# Nanobody mutations at a helical site on acylphosphatase

A tyrosine on a helix of the target, a bacterial acylphosphatase, lies among the nonpolar side chains of the starting nanobody, with charged residues around the edges of the site. Every structure here is computed, and each verdict on binding is a prediction drawn from the modelled interface, not a measurement.

Target sequence: MVKKRMKIRIYGRVQGVSYRFEARTMARYLGVKGLVKNMADGSVYAEAEAGEKALGGFVSWCRKGPDFARVERVETEEMPVQGDDVFDIKL

Starting nanobody: QLQLVESGGGLVQAGGSLRLSCTASGSVYMMGWFRQGPGKEREFVAVIFTRRGRTYYVDSVKGRFTISRDNAKNTLYLQMNSLKSEDTAVYYCAAYDPDLISNNYWGKGTRVTVSS

This is the structural model for those sequences.
């Protein structure tokens, strides 16, 4: 399987709205590996590693987020594959 | 163990419509559809979060497919309109619950063939 890895930065009202929990849930459903965490500037940061189609699904979810989130901007950038086995929330 | 039973697949001409159903044997956090075309990897199609009904779709089906759920019947639907030959696949119902260890539950699949 050809894997890609993406850095994803999500701006808006995205902390304190269960964004990271729902991101992990969606990632695990899609078979996406990586991480998600809150950043000091109020944004959410994620890394997602999977095949192209699973990544597309995950990024599409990131643009919407959970019900109480208000996503204003999503930035993505490809990065080297790292071979993660899981998707987890990091501190 | 959660069981998922799909139905509604069949042969349809391009431009036509089909409605797939999936009945779950119990409550789940989220349900959706994946598909696997001939010689291809299984791919995500659509998902619904069952409590609030939020939905997400792969880009190639947006505007043509609609996922929905009848909560009283624990039944998931996929309405497929404007079908194209590239939609030919086995469609799998999949469910996930975050209280379980990491794996989706899978149905056995229902075949959709779109002919020109």
């Amino acid at each position: 399987m050809v894997k890609k890895r993406m850095k994803i930065r999500i701006y808006g009202r995205v902390q304190g709205v269960s964004y990271r929990f729902e991101a992990r849930t969606m990632a695990r459903y899609l078979g996406v590996k990586g991480l998600v965490k809150n950043m000091a500037d109020g944004s959410v940061y994620a890394e997602a590693e999977a095949g192209e189609k699973a990544l597309g699904g995950f990024v599409s979810w990131c643009r919407k987020g959970p019900d109480f989130a208000r996503v204003e901007r999503v930035e993505t950038e490809e990065m080297p594959v790292q071979g993660d086995d899981v998707f987890d929330i990091k501190l | 163990q959660l069981q998922l039973v799909e139905s509604g697949g069949g042969l349809v001409q391009a431009g036509g419509s089909l409605r797939l159903s999936c009945t779950a044997s119990g409550s789940v956090y989220m349900m959706g559809w994946f598909r696997q075309g001939p010689g291809k990897e299984r791919e995500f199609v659509a998902v619904i979060f069952t409590r609030r009904g939020r939905t997400y779709y792969v880009d190639s089906v947006k505007g043509r497919f609609t996922i929905s759920r009848d909560n009283a019947k624990n039944t998931l639907y996929l309405q497929m309109n404007s079908l194209k030959s590239e939609d030919t696949a086995v469609y799998y119902c999949a469910a996930y619950d975050p209280d379980l260890i990491s794996n989706n539950y899978w149905g056995k699949g229902t075949r959709v063939t779109v002919s020109s």

Numbering runs sequentially along each chain and follows no antibody scheme. The tyrosine is target Y29, and the binder happens to have a Y29 too. At the start, binder M30, F34, F44, V47, A94, Y96 and N104 surround the target tyrosine. Binder R52 and R54 pair with target D67, R54 also reaches target E22, and binder Y56 rests on target W61 and K64. Each mutant is made from and compared with the parent, the best design so far.

## 1. R52I and R54K

R52I with R54K gives a predicted loss. In the parent, both CDR2 arginines form salt bridges to the target's acidic patch. Isoleucine removes one charge, while lysine keeps the other with fewer hydrogen-bond donors. The mutant cannot be placed reliably on the target, and neither mutation can be blamed alone. The starting design remains the parent.

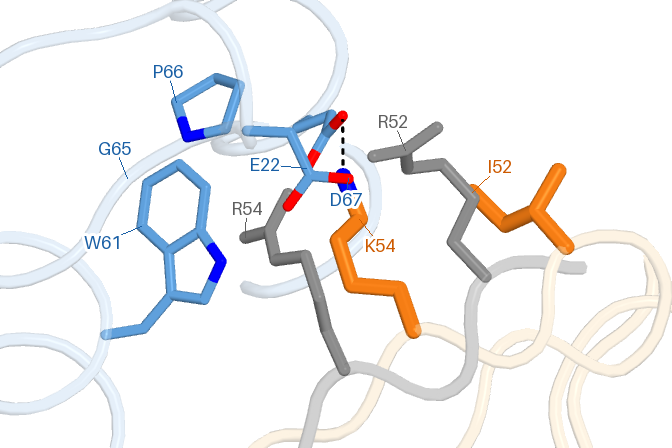
R52I and R54K near target E22, W61 and D67, with old side chains gray, new ones orange and target residues blue. The close-ups each come from a single predicted structure, whose polar contacts are dashed; the text follows the consensus of the predictions, so the two can differ.

## 2. I101Q

With I101Q, predicted affinity increases. Neither side chain at this CDR3 position holds a steady contact with the target. Elsewhere, binder M30 meets target T25 and the backbone of binder T55 hydrogen-bonds to target K64, while binder R52 loses its packing against target D67. The benefit appears to be indirect. This mutant becomes the parent.

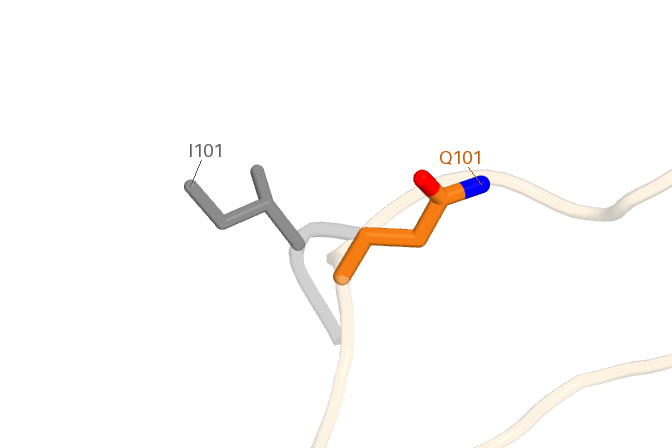
I101Q, with no target residue near enough to draw.

## 3. N104F

N104F ranks far lower and is dropped. The asparagine lies against target Y29 and hydrogen-bonds to its backbone, whereas the mutant has no dependable pose. Phenylalanine cannot make that bond and needs more room, either of which could explain the loss.

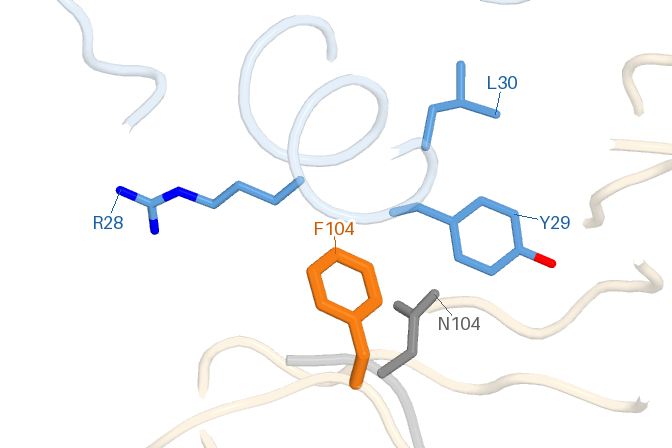
N104F beside target R28, Y29 and L30.

## 4. R52S

Predicted binding is essentially unchanged by R52S. The arginine forms a salt bridge with target D67 and leans on target F68, while serine only grazes D67. That bridge seems to add little, perhaps because binder R54 already pairs with the same aspartate. The parent keeps R52.

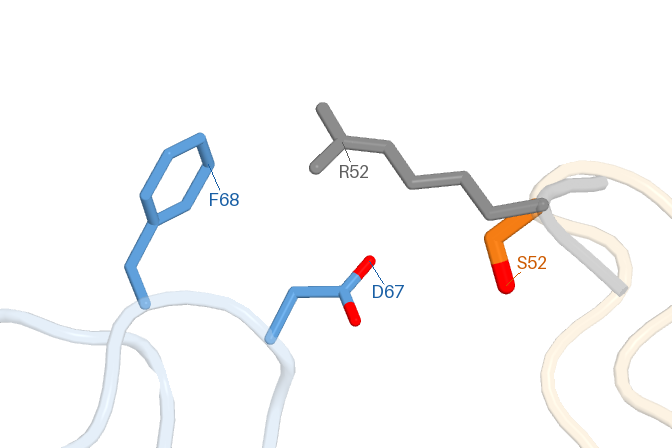
R52S beside target D67 and F68.

## 5. R54E

R54E ranks about level with the parent and is not adopted. Salt bridges to target E22 and D67 give way to a negative charge near D67, and binder V47 and T55 lose contacts with target M26 and K64, respectively. However, binder R52 now pairs with target E22, and binder Y29 hydrogen-bonds to it. These replacements may offset the charge reversal.

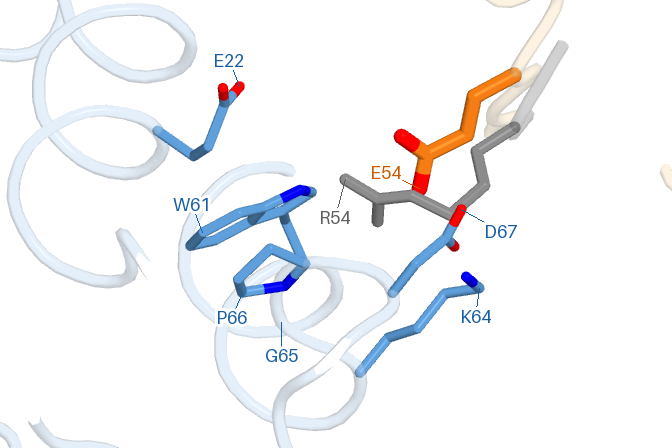
R54E with target E22, K64, P66 and D67.

## 6. R54K and N104L

Combining R54K and N104L brings a large predicted loss, so the parent stands. No trustworthy pose emerges. Leucine cannot reproduce the asparagine's hydrogen bond to the backbone of target Y29, and lysine may alter the bridges to target E22 and D67. The earlier single mutants make position 104 the likelier cause, but this pair does not isolate it.

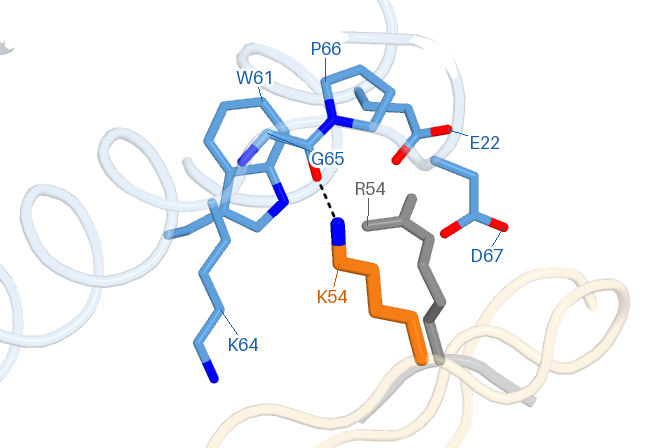
R54K near target E22, W61 and D67.

## 7. M30A and R52S

M30A with R52S improves predicted binding. In CDR1, methionine lies against target T25 and Y29, whereas alanine only brushes T25. Serine gives up the arginine's contacts with target D67 and F68.

New hydrogen bonds join the binder's A46 backbone to target Y29 and binder Y96 to target R28, and binder F49 reaches target T25. Binder Y29, T55 and Y56 give up some contact. Since R52S alone is neutral, the smaller residue at 30 may let the helix settle differently, although the mutations could act jointly. Both are carried forward.

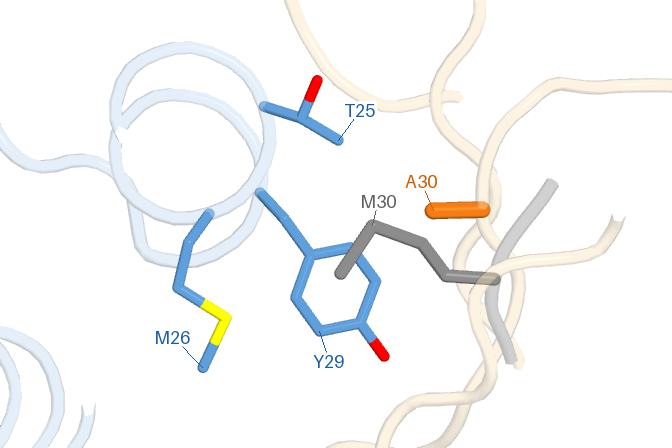
M30A beside target T25, M26 and Y29.

## 8. Y56A and A94F

Predicted affinity decreases sharply with Y56A and A94F, and neither is kept. Binder Y56 covers target M26, W61 and K64 and hydrogen-bonds to W61, while binder A94 sits against target Y29. The mutant's placement is uncertain. Stripping a ring from one patch and crowding another are both plausible causes.

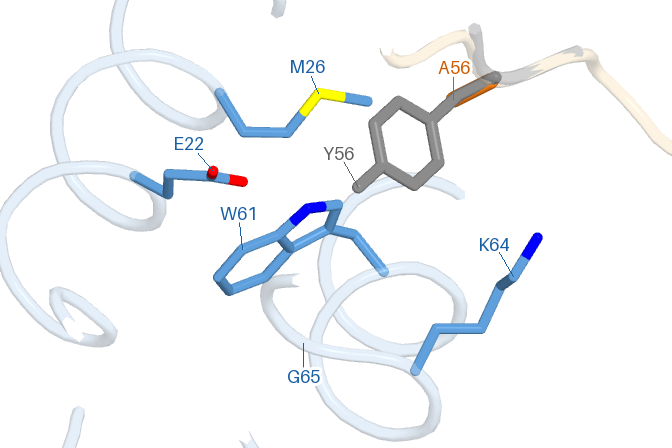
Y56A, laid onto the parent's pose, near target M26, W61 and K64.

## 9. L100N and S102R

The mutant with L100N and S102R ranks higher and becomes the parent. Position 100 has no steady target contact before or after, and the serine's faint touch on target R28 is replaced by nothing lasting. Binder Y96 gains packing against target Y29. A shift in CDR3 could be responsible, but the contacts cannot say which mutation matters.

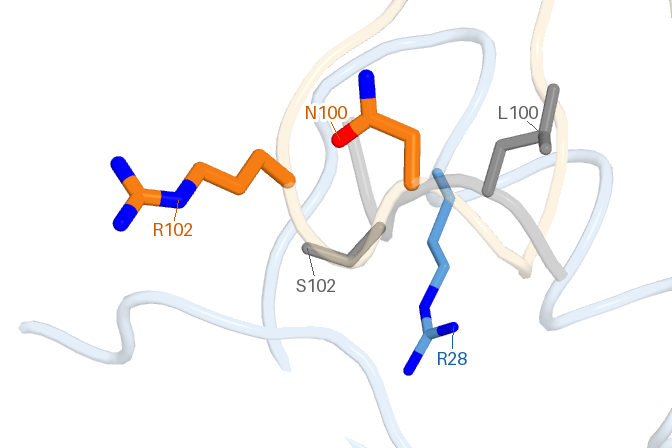
L100N and S102R with target R28.

## 10. D97S

D97S yields a predicted gain and is carried forward. Neither residue at this CDR3 position steadily touches the target. Binder A30 now meets target Y29, and binder E41 meets target K53. Meanwhile, binder E43 loses its salt bridge to K53, and target Y29 loses its hydrogen bond with the binder's G32 backbone and its packing with binder N104. This mixed exchange does not readily explain the gain.

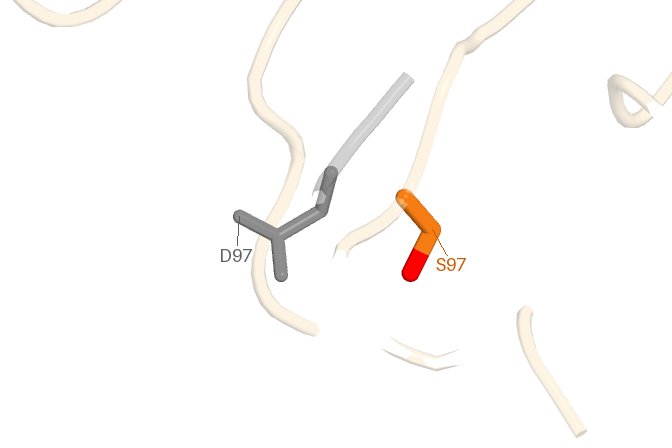
D97S, with no target residue within drawing range.

## 11. G32W

G32W greatly reduces predicted binding and is discarded. The glycine lies just within reach of target Y29, and with tryptophan no convincing complex forms in the model. The bulky indole probably takes up space that the target tyrosine needs.

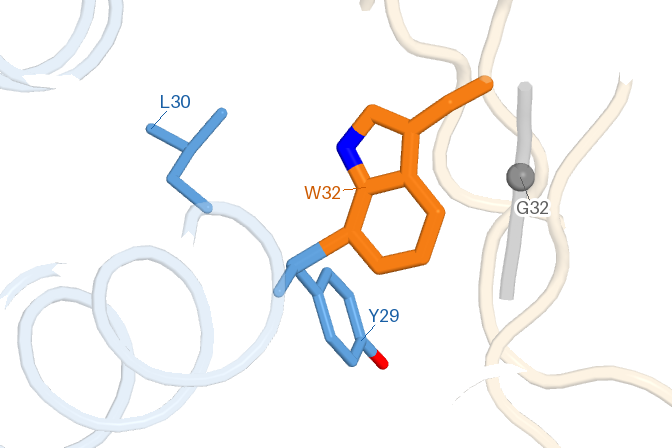
G32W next to target Y29 and L30.

## 12. A30G and Y56L

A30G paired with Y56L ranks far lower, leaving the parent in place. Glycine removes the methyl group that touches target Y29. Leucine lacks both the flat ring that lies on target W61 and K64 and the hydroxyl that, in this parent, bonds to target E22. The mutant's pose is unresolved, and either change could be costly.

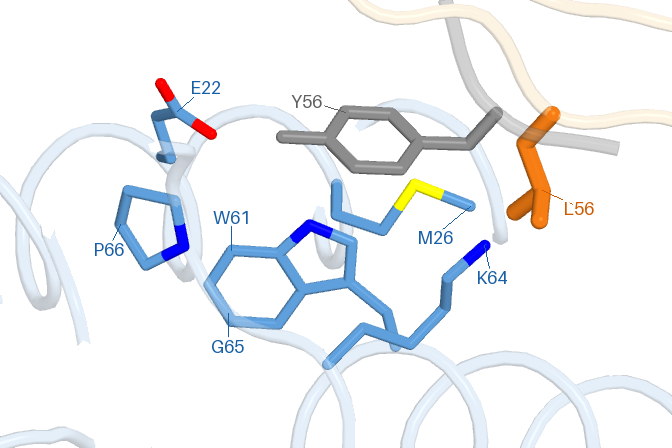
Y56L among target E22, M26, W61 and K64.

## 13. F49N and R54K

A large predicted loss follows F49N with R54K, and both are dropped. Phenylalanine spans target E22, T25 and M26, while asparagine scarcely reaches E22 and T25. Lysine preserves the salt bridges to target E22 and D67. The contacts thus point to lost aromatic packing, though R54K is not tested alone and may contribute.

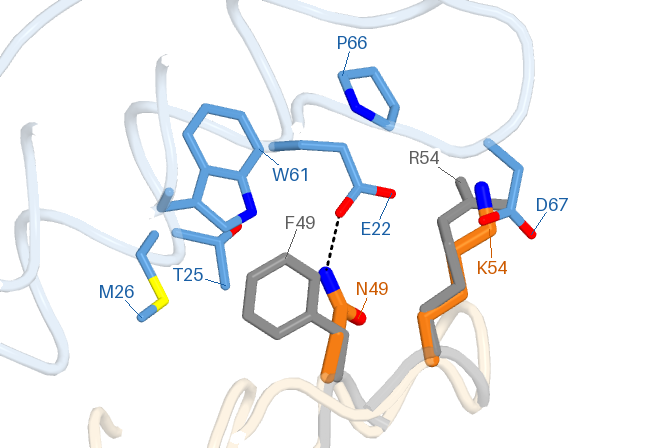
F49N and R54K with target E22, T25, M26 and D67.

## 14. N103Q

N103Q lowers predicted affinity and is not kept. The asparagine makes marginal contact with target K33, and the longer glutamine has no steady partner. Binder N104 regains packing on target Y29. These small differences leave the loss unexplained.

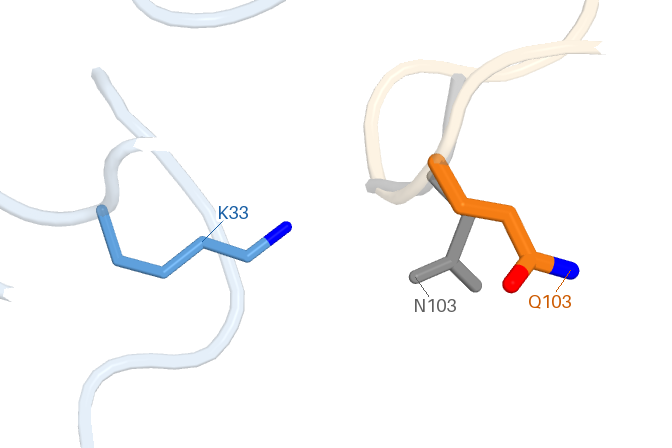
N103Q near target K33.

## 15. Y29Q and N103E

Predicted binding is reduced by the binder mutations Y29Q and N103E. Position 29 goes from skimming target T25 to skimming target F21 and T25, and the glutamate finds no steady pairing with target K33 despite its opposite charge. Binder F34 loses target L30, while other contacts return, including the salt bridge from binder E43 to target K53. No single cause stands out, and the parent is retained.

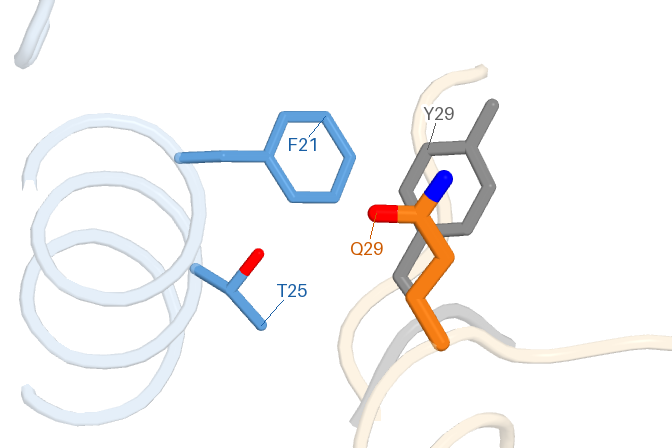
Binder Y29Q beside target F21 and T25.

## 16. V47I

V47I produces a large predicted loss and is set aside. Both side chains at this framework position press against target M26 and Y29. Around them, the contacts gained with D97S disappear and those lost with it return. One extra carbon in a snug spot may be enough to shift how the helix sits.

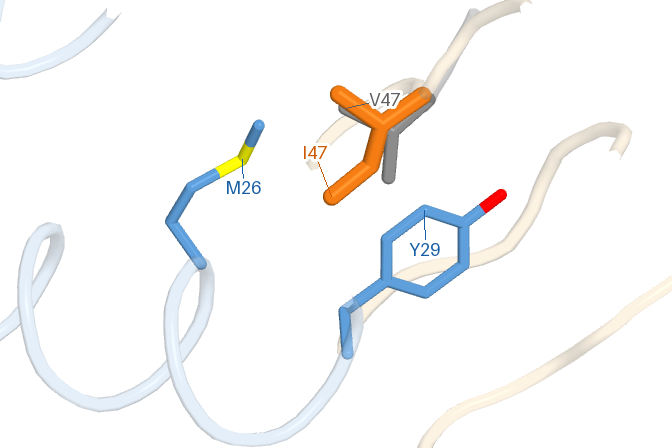
V47I against target M26 and Y29.

## 17. R102D

With R102D, predicted affinity decreases steeply, so arginine stays. Although it has no steady contact when first introduced, R102 in the current parent packs and forms a salt bridge with target D85, and its backbone hydrogen-bonds to target K33. Aspartate retains only a slight touch on K33. Losing the pairing, and possibly repelling D85, seems to outweigh gains such as a hydrogen bond from binder Q101 to target R28.

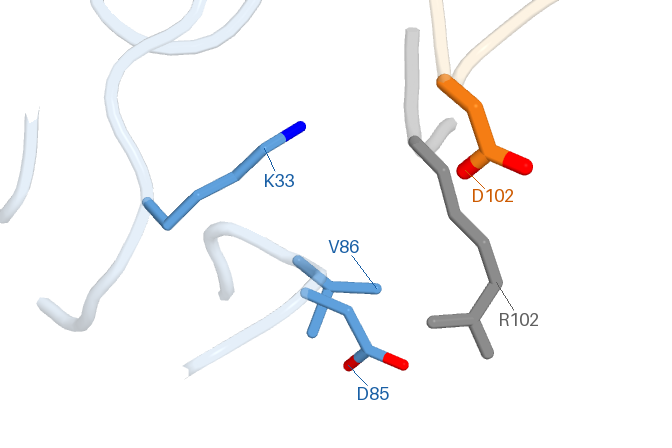
R102D with target K33, D85 and V86.

## 18. Y96I

Y96I ranks far lower and is rejected. The tyrosine stretches across target T25, R28 and Y29 and hydrogen-bonds to R28. Isoleucine still meets R28 and Y29 but loses T25 and the bond. Binder A30 and F34 also slip from target Y29 and L30, respectively. Some polar contacts return elsewhere, but apparently cannot replace the tyrosine's reach and hydrogen bonding.

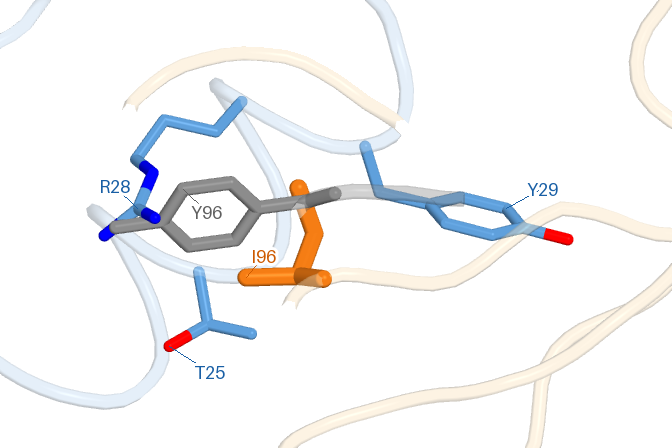
Y96I beside target T25, R28 and Y29.

## The resulting design

The best design is mutant 10, which carries M30A, R52S, D97S, L100N, I101Q and S102R. It ranks far higher than the start, and its interface is predicted with confidence.

Final sequence: QLQLVESGGGLVQAGGSLRLSCTASGSVYAMGWFRQGPGKEREFVAVIFTRSGRTYYVDSVKGRFTISRDNAKNTLYLQMNSLKSEDTAVYYCAAYSPDNQRNNYWGKGTRVTVSS

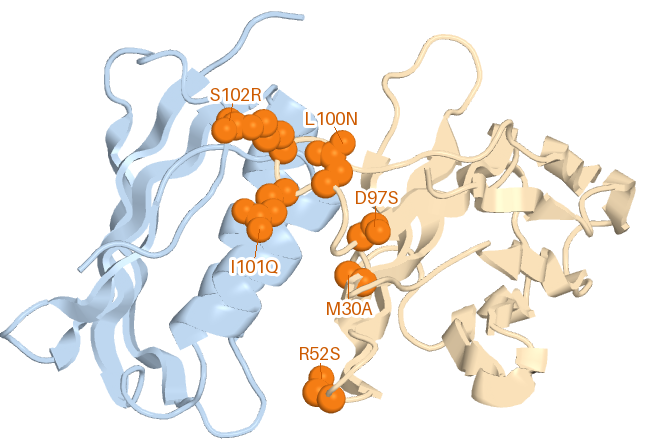
The final complex, with the target pale blue, the binder pale orange and side chains that differ from the start as orange spheres.

## What this target wants

The predictions favor a close-fitting nonpolar cradle for target M26, Y29 and L30, built from binder F34, F44 and V47, with small residues at binder positions 30, 32 and 94. Beside it they favor an aromatic at binder 49, tyrosines at 56 and 96, and an asparagine at 104 that bonds to the target backbone. The evidence for positions 30, 49, 56 and 94 comes only from paired mutations.

At the rim, the models prefer arginine at binder 102, facing target D85. The arginines at binder 52 and 54 each appear replaceable while the other is present. Neutral polar residues at binder 97, 100 and 101 accompany predicted gains, probably indirectly.

The changes to avoid, by these predictions, are added bulk near target Y29 at binder 32, 47 or 104, removal of the flanking aromatic rings, and a negative charge at binder 102.